Student: The site on this target, the anti-sigma F factor antagonist from Bacillota, features a serine at the start of a helix. The binder is an antibody Fv.

Target: MNLDFKSDKDKLYVKIEGELDLSVATSFRATLEEKIDVNQARHLILDFSQVSFIDSSGLGVILGRYKRLKEIGGTVQIIGVNEQIEKILELSGLSRIMDIRKQADKVFRGTSY

Starting design: VH: QVQLQESGPGLVKPSETLSLTCTVSGFKISDDTWHWVRQAPGKGLEWLGVIFDEFFAIYNTPFTSRLTISVDTSKNQFSLKLSSVTAADTAVYYCARRDDSGTLHWGQGTLVTVSS VL: EIVLTQSPDFQSVTPKEKVTITCRASQSIRKSLHWYQQKPDQSPKLLIKHASELQSGIPSRFSGSGSGTDFTLTINSLEAEDAATYYCQQFLLFFLTFGQGTKLEIK

Backbone model:
Amino acid sequence: MNLDFKSDKDKLYVKIEGELDLSVATSFRATLEEKIDVNQARHLILDFSQVSFIDSSGLGVILGRYKRLKEIGGTVQIIGVNEQIEKILELSGLSRIMDIRKQADKVFRGTSY
Amino acid sequence: QVQLQESGPGLVKPSETLSLTCTVSGFKISDDTWHWVRQAPGKGLEWLGVIFDEFFAIYNTPFTSRLTISVDTSKNQFSLKLSSVTAADTAVYYCARRDDSGTLHWGQGTLVTVSS
Amino acid sequence: EIVLTQSPDFQSVTPKEKVTITCRASQSIRKSLHWYQQKPDQSPKLLIKHASELQSGIPSRFSGSGSGTDFTLTINSLEAEDAATYYCQQFLLFFLTFGQGTKLEIK
């Protein structure tokens, strides 16, 4: 799992590469918490364009950040999802509580957009 | 230590609504996902559903028309309502907390008997 | 829906024997599987998490293995207190399912 971060005011963009499962869940949670705090982020944008797999452990980390940011009027958005990941997010219920888009953002250096 | 305690009537008449409450102590309900599981006498464990948010729950397919799970964060409680019960709904009902590692933490369970 | 099928449904075993219980998933769940022990009138007790990780406080005679669709719970030297019903449970996503259970009795 690799993470790349960019902030723009109260928005924190996170580009995620690899699998989001139990093996990375603790590190993923800790890094997101740290970056949200340091950047005083209210809006978390998760770029899933290089995510190959996610299970309930990875989903749980995202859900926890959703609940935290919701308390301060913030949001979580997931972008760049492929068809397989989109189905996982729909079956897990996350698509009913946060914005999910197939289109990735061009914020990150080296993105081919 | 987080403790979960189921409460509600132990006897419910057929066709009525089974209503249970899970009281959570030692932990705030807003951080995890909250599940109901039941076990009919002499039978296996059956997952009923989960609540994520005050506004969103997912239910096991046989229960989608009869089951409502809700949360009251001010009382640190989540609840189950199962309508139109029959003798087949007689079971021990467990509430459970799923932490962010995927582990379920179970309540003690409460027996609900559906009988005239 | 992911169906979990345990084998055997029931087994009568002699103390100090090695016992093997299997759980098969209808589709890959990778390592998203827990094993529980349940004694009469008690809540399920977590034994093995994530297919192979021994839960704290559980005796080392219990072990778990497997990935994908085929999983095994092993009790290397059965003790009388291990008479119970054992369940596997998958948690790949938030929709959970349980195996039908395996009852172990002491002979």

How does the binder meet that serine?

Tutor: Every structure and outcome here is a computed prediction, not a laboratory measurement. Numbering is sequential along each chain; binder residues are marked heavy or light, and unmarked ones are the target's. The serine, S56, meets heavy R98 and light CDR3. Heavy CDR2 covers a largely nonpolar patch around L63 and I97, while salt bridges reach E19, R29 and K70. Each trial is compared with the reference, the best design so far.

Student: Is the heavy I58L variant worth pursuing?

Tutor: Yes, it is predicted to bind better and becomes the reference. In CDR2, isoleucine rests against S92, whereas leucine only grazes L91 and R96. These contacts don't explain the gain.

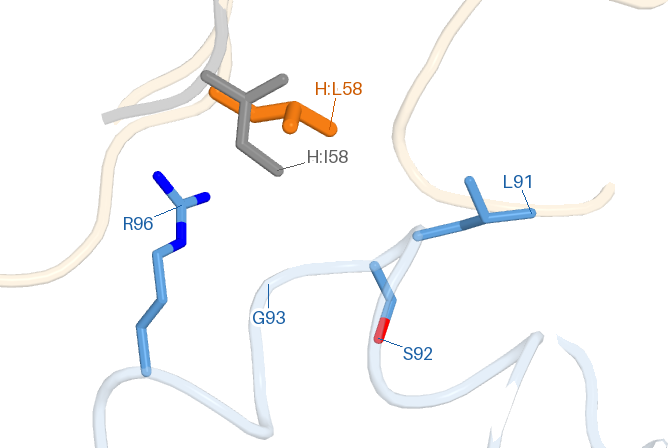
Heavy I58L near L91, S92 and R96, with the old side chain gray, the new one orange and target residues blue. Here and below, any dashes link polar atoms that lie close in one sampled model; the description keeps to bonds found in a majority of the models.

Student: Would swapping the reference for the heavy F56T variant improve binding?

Tutor: No, a setback is predicted. This CDR2 phenylalanine lies against L63, S92, G93, L94 and I97; threonine keeps only I97. The small, polar side chain probably cannot cover so broad a patch.

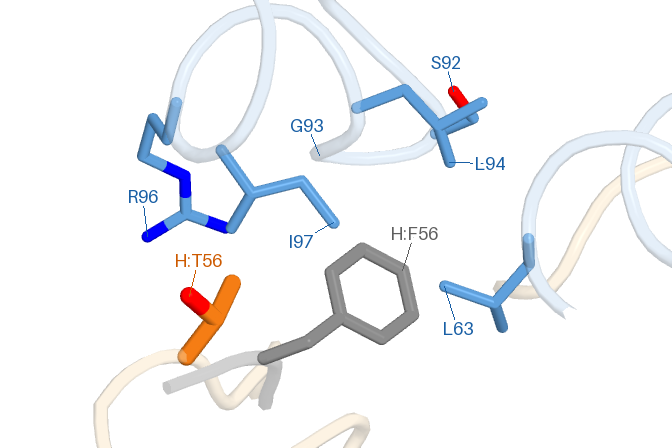
Heavy F56T with L63, S92, G93, L94 and I97.

Student: Is binding gained or reduced with heavy R98F plus light F91A?

Tutor: Reduced, in the prediction. In heavy CDR3, a hydrogen bond to S56 gives way to packing. Light A91 still bonds to S56 through its backbone, but light L92 loses a bond there. This trial alone cannot apportion the blame.

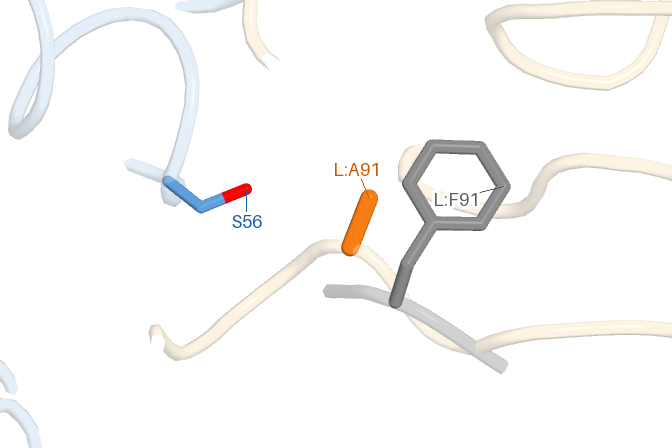
Light F91A beside S56.

Student: I'm thinking about heavy D100E. Worth it?

Tutor: Not for binding; little difference is expected. The CDR3 aspartate only brushes L22 and R29 in the reference. The longer glutamate forms a salt bridge with R29, without evident benefit.

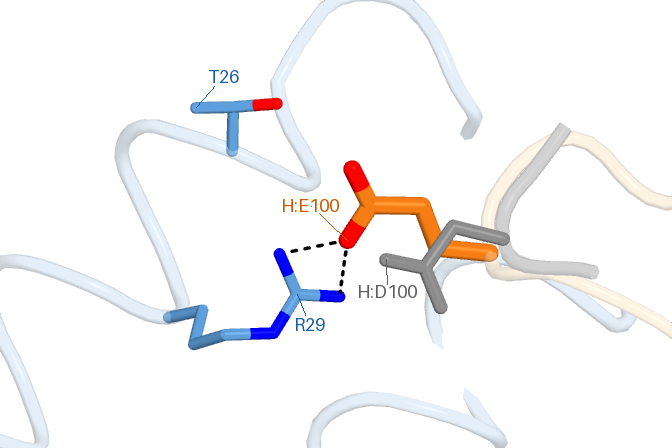
Heavy D100E with T26 and R29.

Student: Is heavy D100E with light F94L an upgrade or a downgrade?

Tutor: Neither; a sideways move is predicted. The R29 bridge appears again. In light CDR3, phenylalanine's packing against S56, L59 and L63 becomes leucine's glancing contact with those, S92 and L94. A smaller hydrophobic residue seems tolerable.

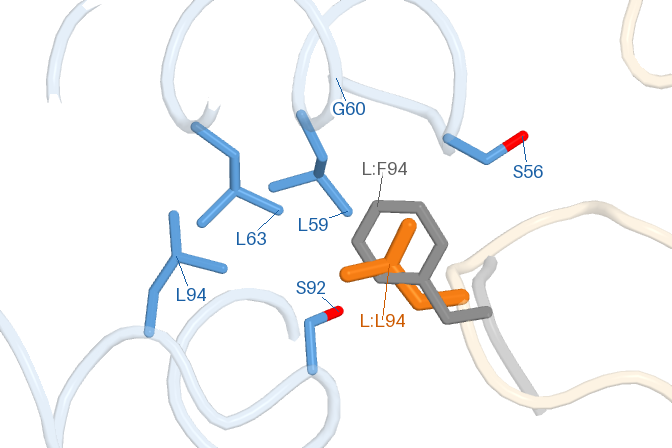
Light F94L among S56, L59, L63, S92 and L94.

Student: Is heavy R98F worth pursuing by itself?

Tutor: Not for binding, which is predicted to stay level. Packing replaces the S56 hydrogen bond, and light S32 gains a bond to D55, but heavy CDR2 loses contacts with L63, L94 and R96. This points to light F91A as the liability in the earlier pair.

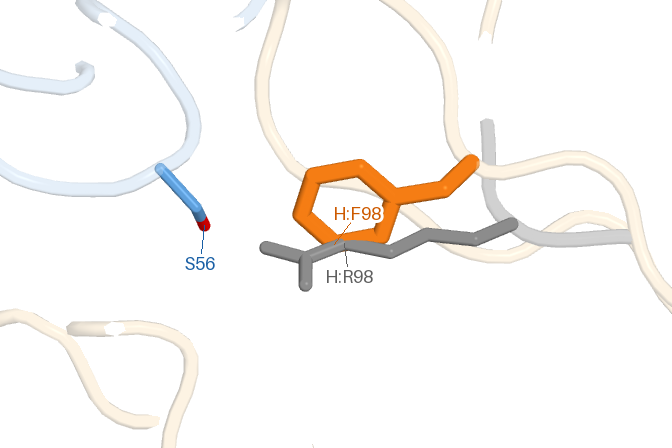
Heavy R98F beside S56.

Student: Would adopting heavy D31L improve on the reference?

Tutor: No, modelled binding worsens. The CDR1 aspartate has no stable partner, and leucine reaches R68. However, heavy CDR2 loses contacts with L63, L94 and R96. Heavy R98F sheds those without penalty, so removing a negative charge near K67 and R68 may matter more.

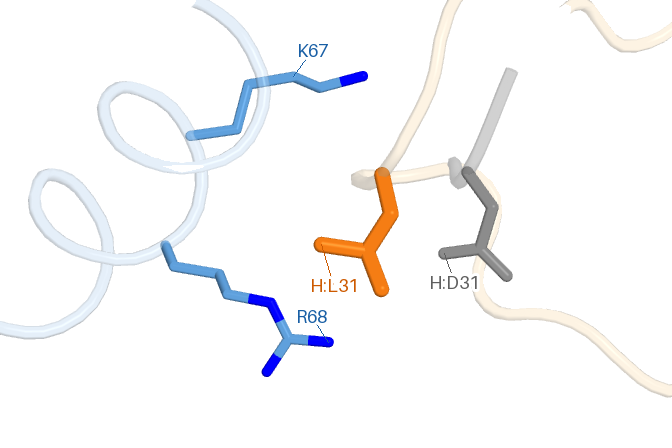
Heavy D31L near K67 and R68.

Student: Does binding rise or fall with heavy F55H plus light L92F?

Tutor: It is predicted to fall. In heavy CDR2, histidine gives up phenylalanine's contact with K70. Light F92 keeps the backbone-to-backbone bond with S56 and leans on F53 and D55, while light L93 leaves D55. Either change could be responsible.

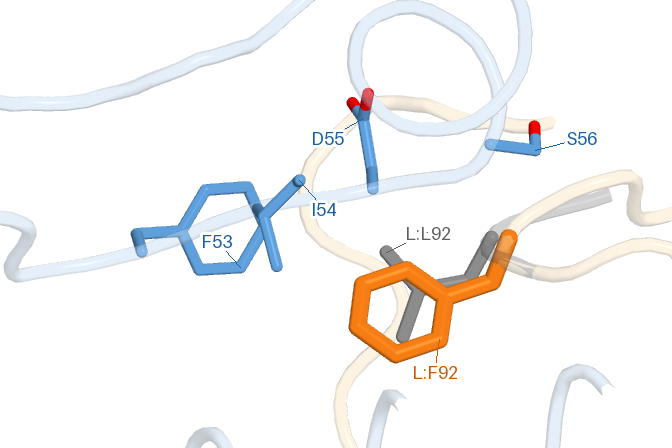
Light L92F with F53, D55 and S56.

Student: What about light F94H? Worth making?

Tutor: Probably not; weaker binding is predicted. Histidine keeps S56 but loses L59 and L63. Since leucine seems acceptable here, the likely problem is a polar ring facing nonpolar side chains.

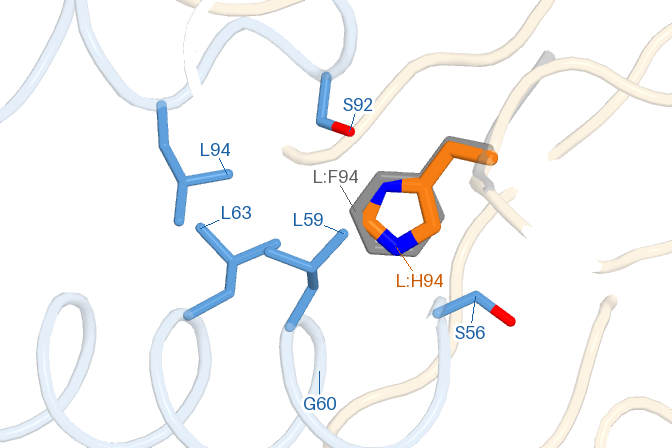
Light F94H with S56, L59 and L63.

Student: Is heavy F52L with heavy R98F a step up or down?

Tutor: A predicted step up, and both enter the reference. Heavy L52 in CDR2 keeps L63 and trades packing against K67 for a backbone hydrogen bond, while heavy F98 packs against S56 instead of bonding to it. The binder shifts, light S32 bonds to D55, and light F91 reaches L22. Heavy R98F alone is neutral, so the leucine seems to help, independently or in combination.

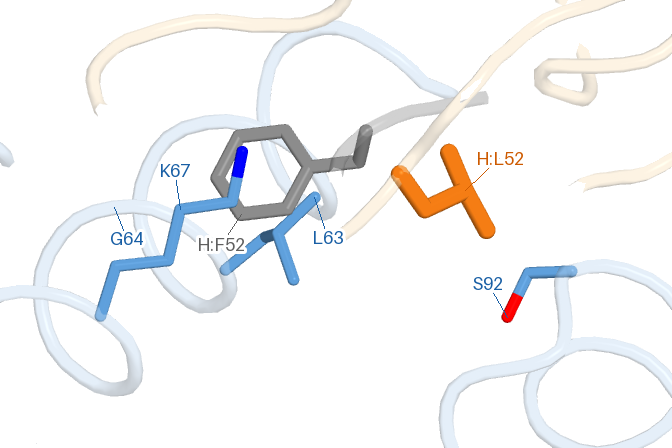
Heavy F52L with L63 and K67.

Student: Does light F91P deserve pursuing?

Tutor: No, it is expected to bind worse. Phenylalanine contacts L22 and D55, and its backbone bonds to S56. Proline loses that packing and the backbone-to-backbone bond, and light S32 releases D55. Its constrained ring may distort CDR3, though alanine's result suggests that losing bulk also matters.

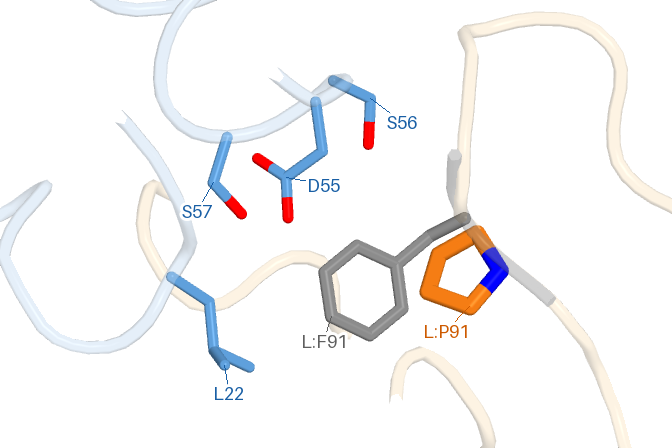
Light F91P with L22, D55 and S56.

Student: Would switching to heavy S101D be an improvement?

Tutor: No, it is a lateral move in the prediction. The CDR3 serine skims L22, T26 and S57. Aspartate hydrogen-bonds to T26, perhaps only repaying the cost of shedding water.

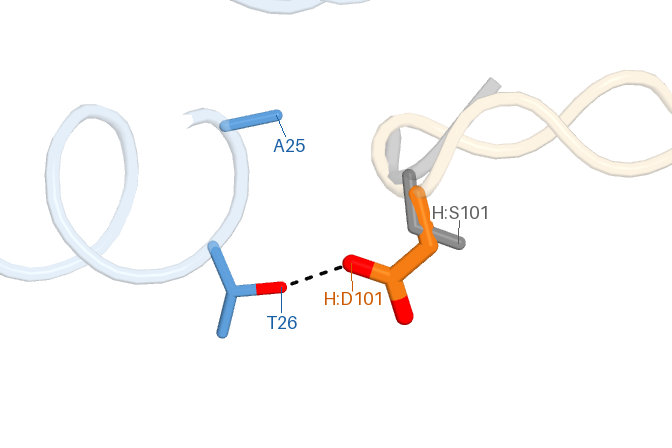
Heavy S101D near A25 and T26.

Student: Is binding gained or reduced with heavy L58W?

Tutor: Computed binding is reduced. Leucine lightly touches L91 and S92, whereas tryptophan settles against G93. The large ring may fit this spot poorly.

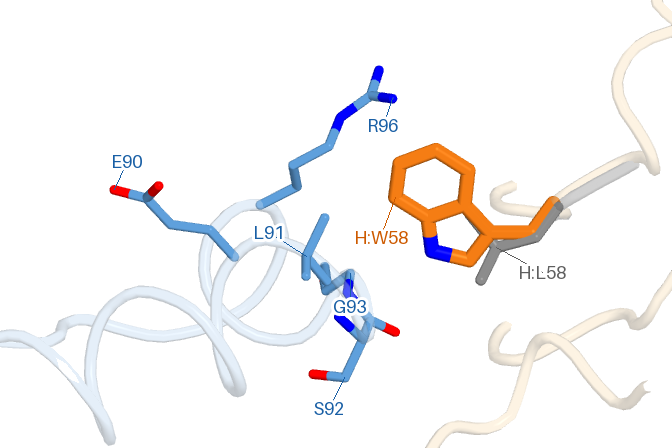
Heavy L58W with L91, S92 and G93.

Student: Is heavy D100E worth another look on this reference?

Tutor: Not for binding; again, no real difference is expected. Both acids lie against R29 and form a salt bridge with it, so extra length apparently adds nothing.

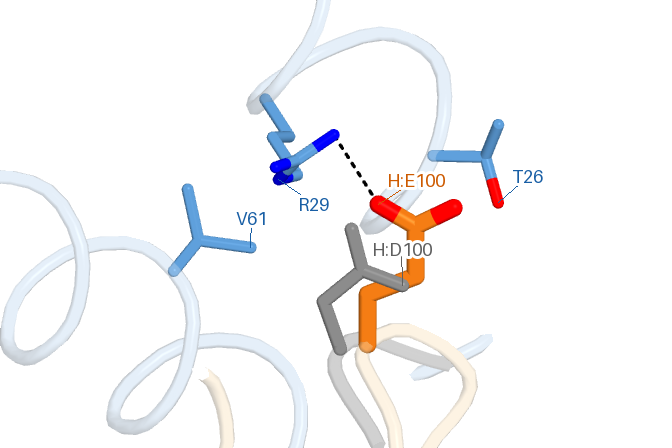
Heavy D100E with T26, R29 and V61.

Student: Is light L93I an upgrade or a downgrade?

Tutor: A predicted upgrade, and it joins the reference. In CDR3, leucine contacts L91, while isoleucine reaches both I88 and L91. Heavy L52 also gains G93 and I97, and heavy L58 gains S92, though light F94 leaves G60. Branching nearer the backbone may suit this nonpolar helix face.

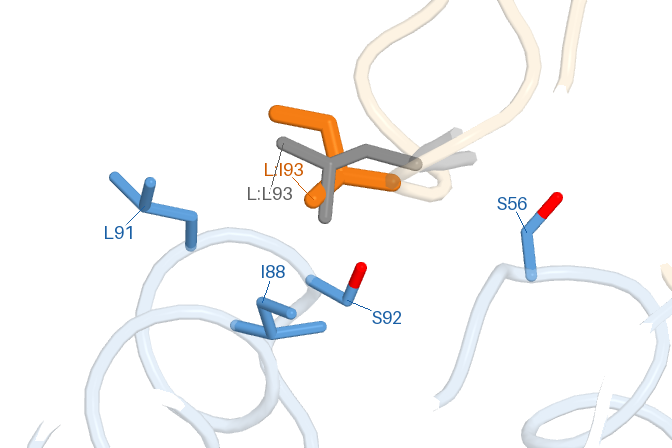
Light L93I with I88 and L91.

Student: Is the light S32Y variant worth pursuing?

Tutor: No, it is predicted to bind far worse. Tyrosine in CDR1 keeps serine's contacts with D55 and adds F53. Yet light F91 loses D55, and heavy L52 loses I97 and its K67 bond. The bulk may unsettle the wider interface, though the contacts don't fully explain so large a drop.

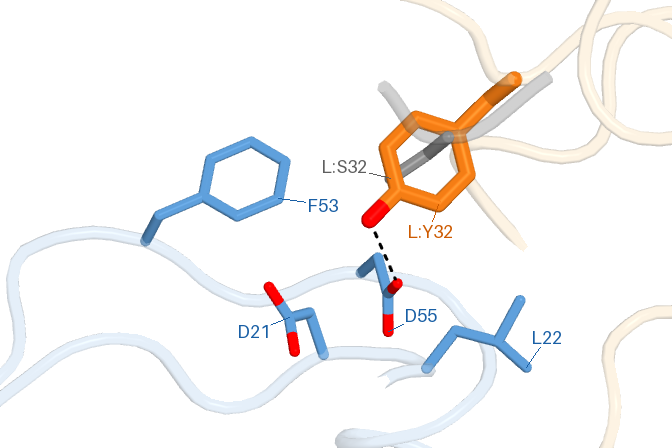
Light S32Y with F53 and D55.

Student: Would heavy F56T improve the current reference?

Tutor: No, predicted binding is about the same, so the reference stays. Both residues rest against R96 and I97. Phenylalanine now covers less of the patch than in the earlier trial, which probably leaves less to lose.

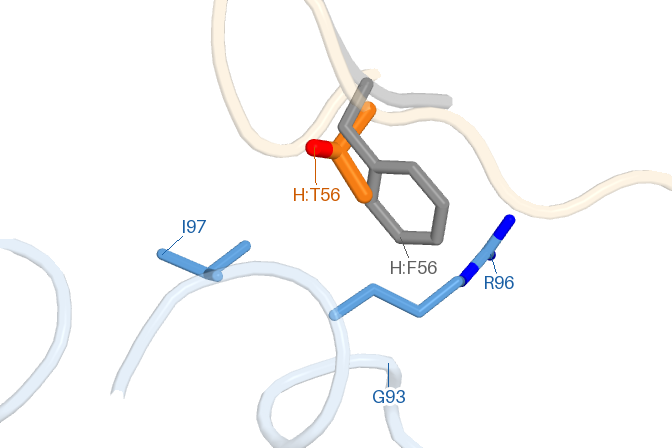
Heavy F56T with R96 and I97.

Student: Which design comes out best?

Tutor: The one carrying heavy F52L, heavy I58L, heavy R98F and light L93I. It is predicted to bind far better than the start, with a confidently modelled interface.

Final design: VH: QVQLQESGPGLVKPSETLSLTCTVSGFKISDDTWHWVRQAPGKGLEWLGVILDEFFALYNTPFTSRLTISVDTSKNQFSLKLSSVTAADTAVYYCARFDDSGTLHWGQGTLVTVSS VL: EIVLTQSPDFQSVTPKEKVTITCRASQSIRKSLHWYQQKPDQSPKLLIKHASELQSGIPSRFSGSGSGTDFTLTINSLEAEDAATYYCQQFLIFFLTFGQGTKLEIK

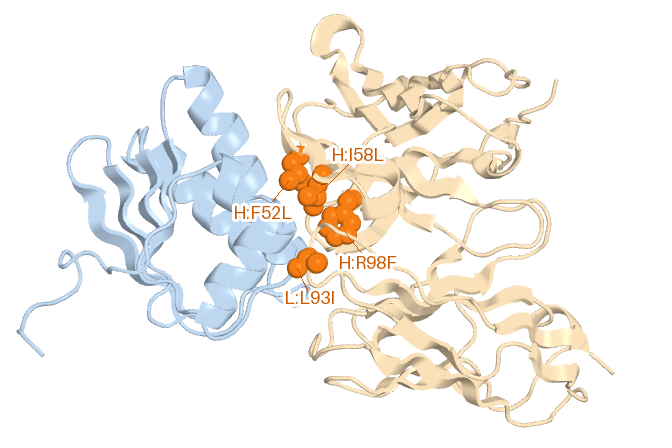
The final complex, with the target pale blue, the binder pale orange and side chains that differ from the start as orange spheres.

Student: What does this target want from a binder?

Tutor: The predictions favor backbone hydrogen bonds to S56 from light F91 and light L92, surrounded by nonpolar packing. That means a ring at light 91 against L22, isoleucine at light 93 against I88 and L91, and a hydrophobic residue at light 94 facing L59 and L63. Leucines suit heavy 52 and heavy 58, the former seen only alongside heavy F98, and small light S32 suits D55.

Salt bridges join heavy D53 to K70, heavy D100 to R29 and light R30 to E19, but lengthening or adding an acid in heavy CDR3 brings no predicted gain. The predictions argue against tyrosine at light 32, tryptophan at heavy 58, leucine at heavy 31, histidine at light 94, and proline or probably alanine at light 91. The ring at heavy 56 seems to matter only when it spans the patch, so judge each change in the design that will carry it.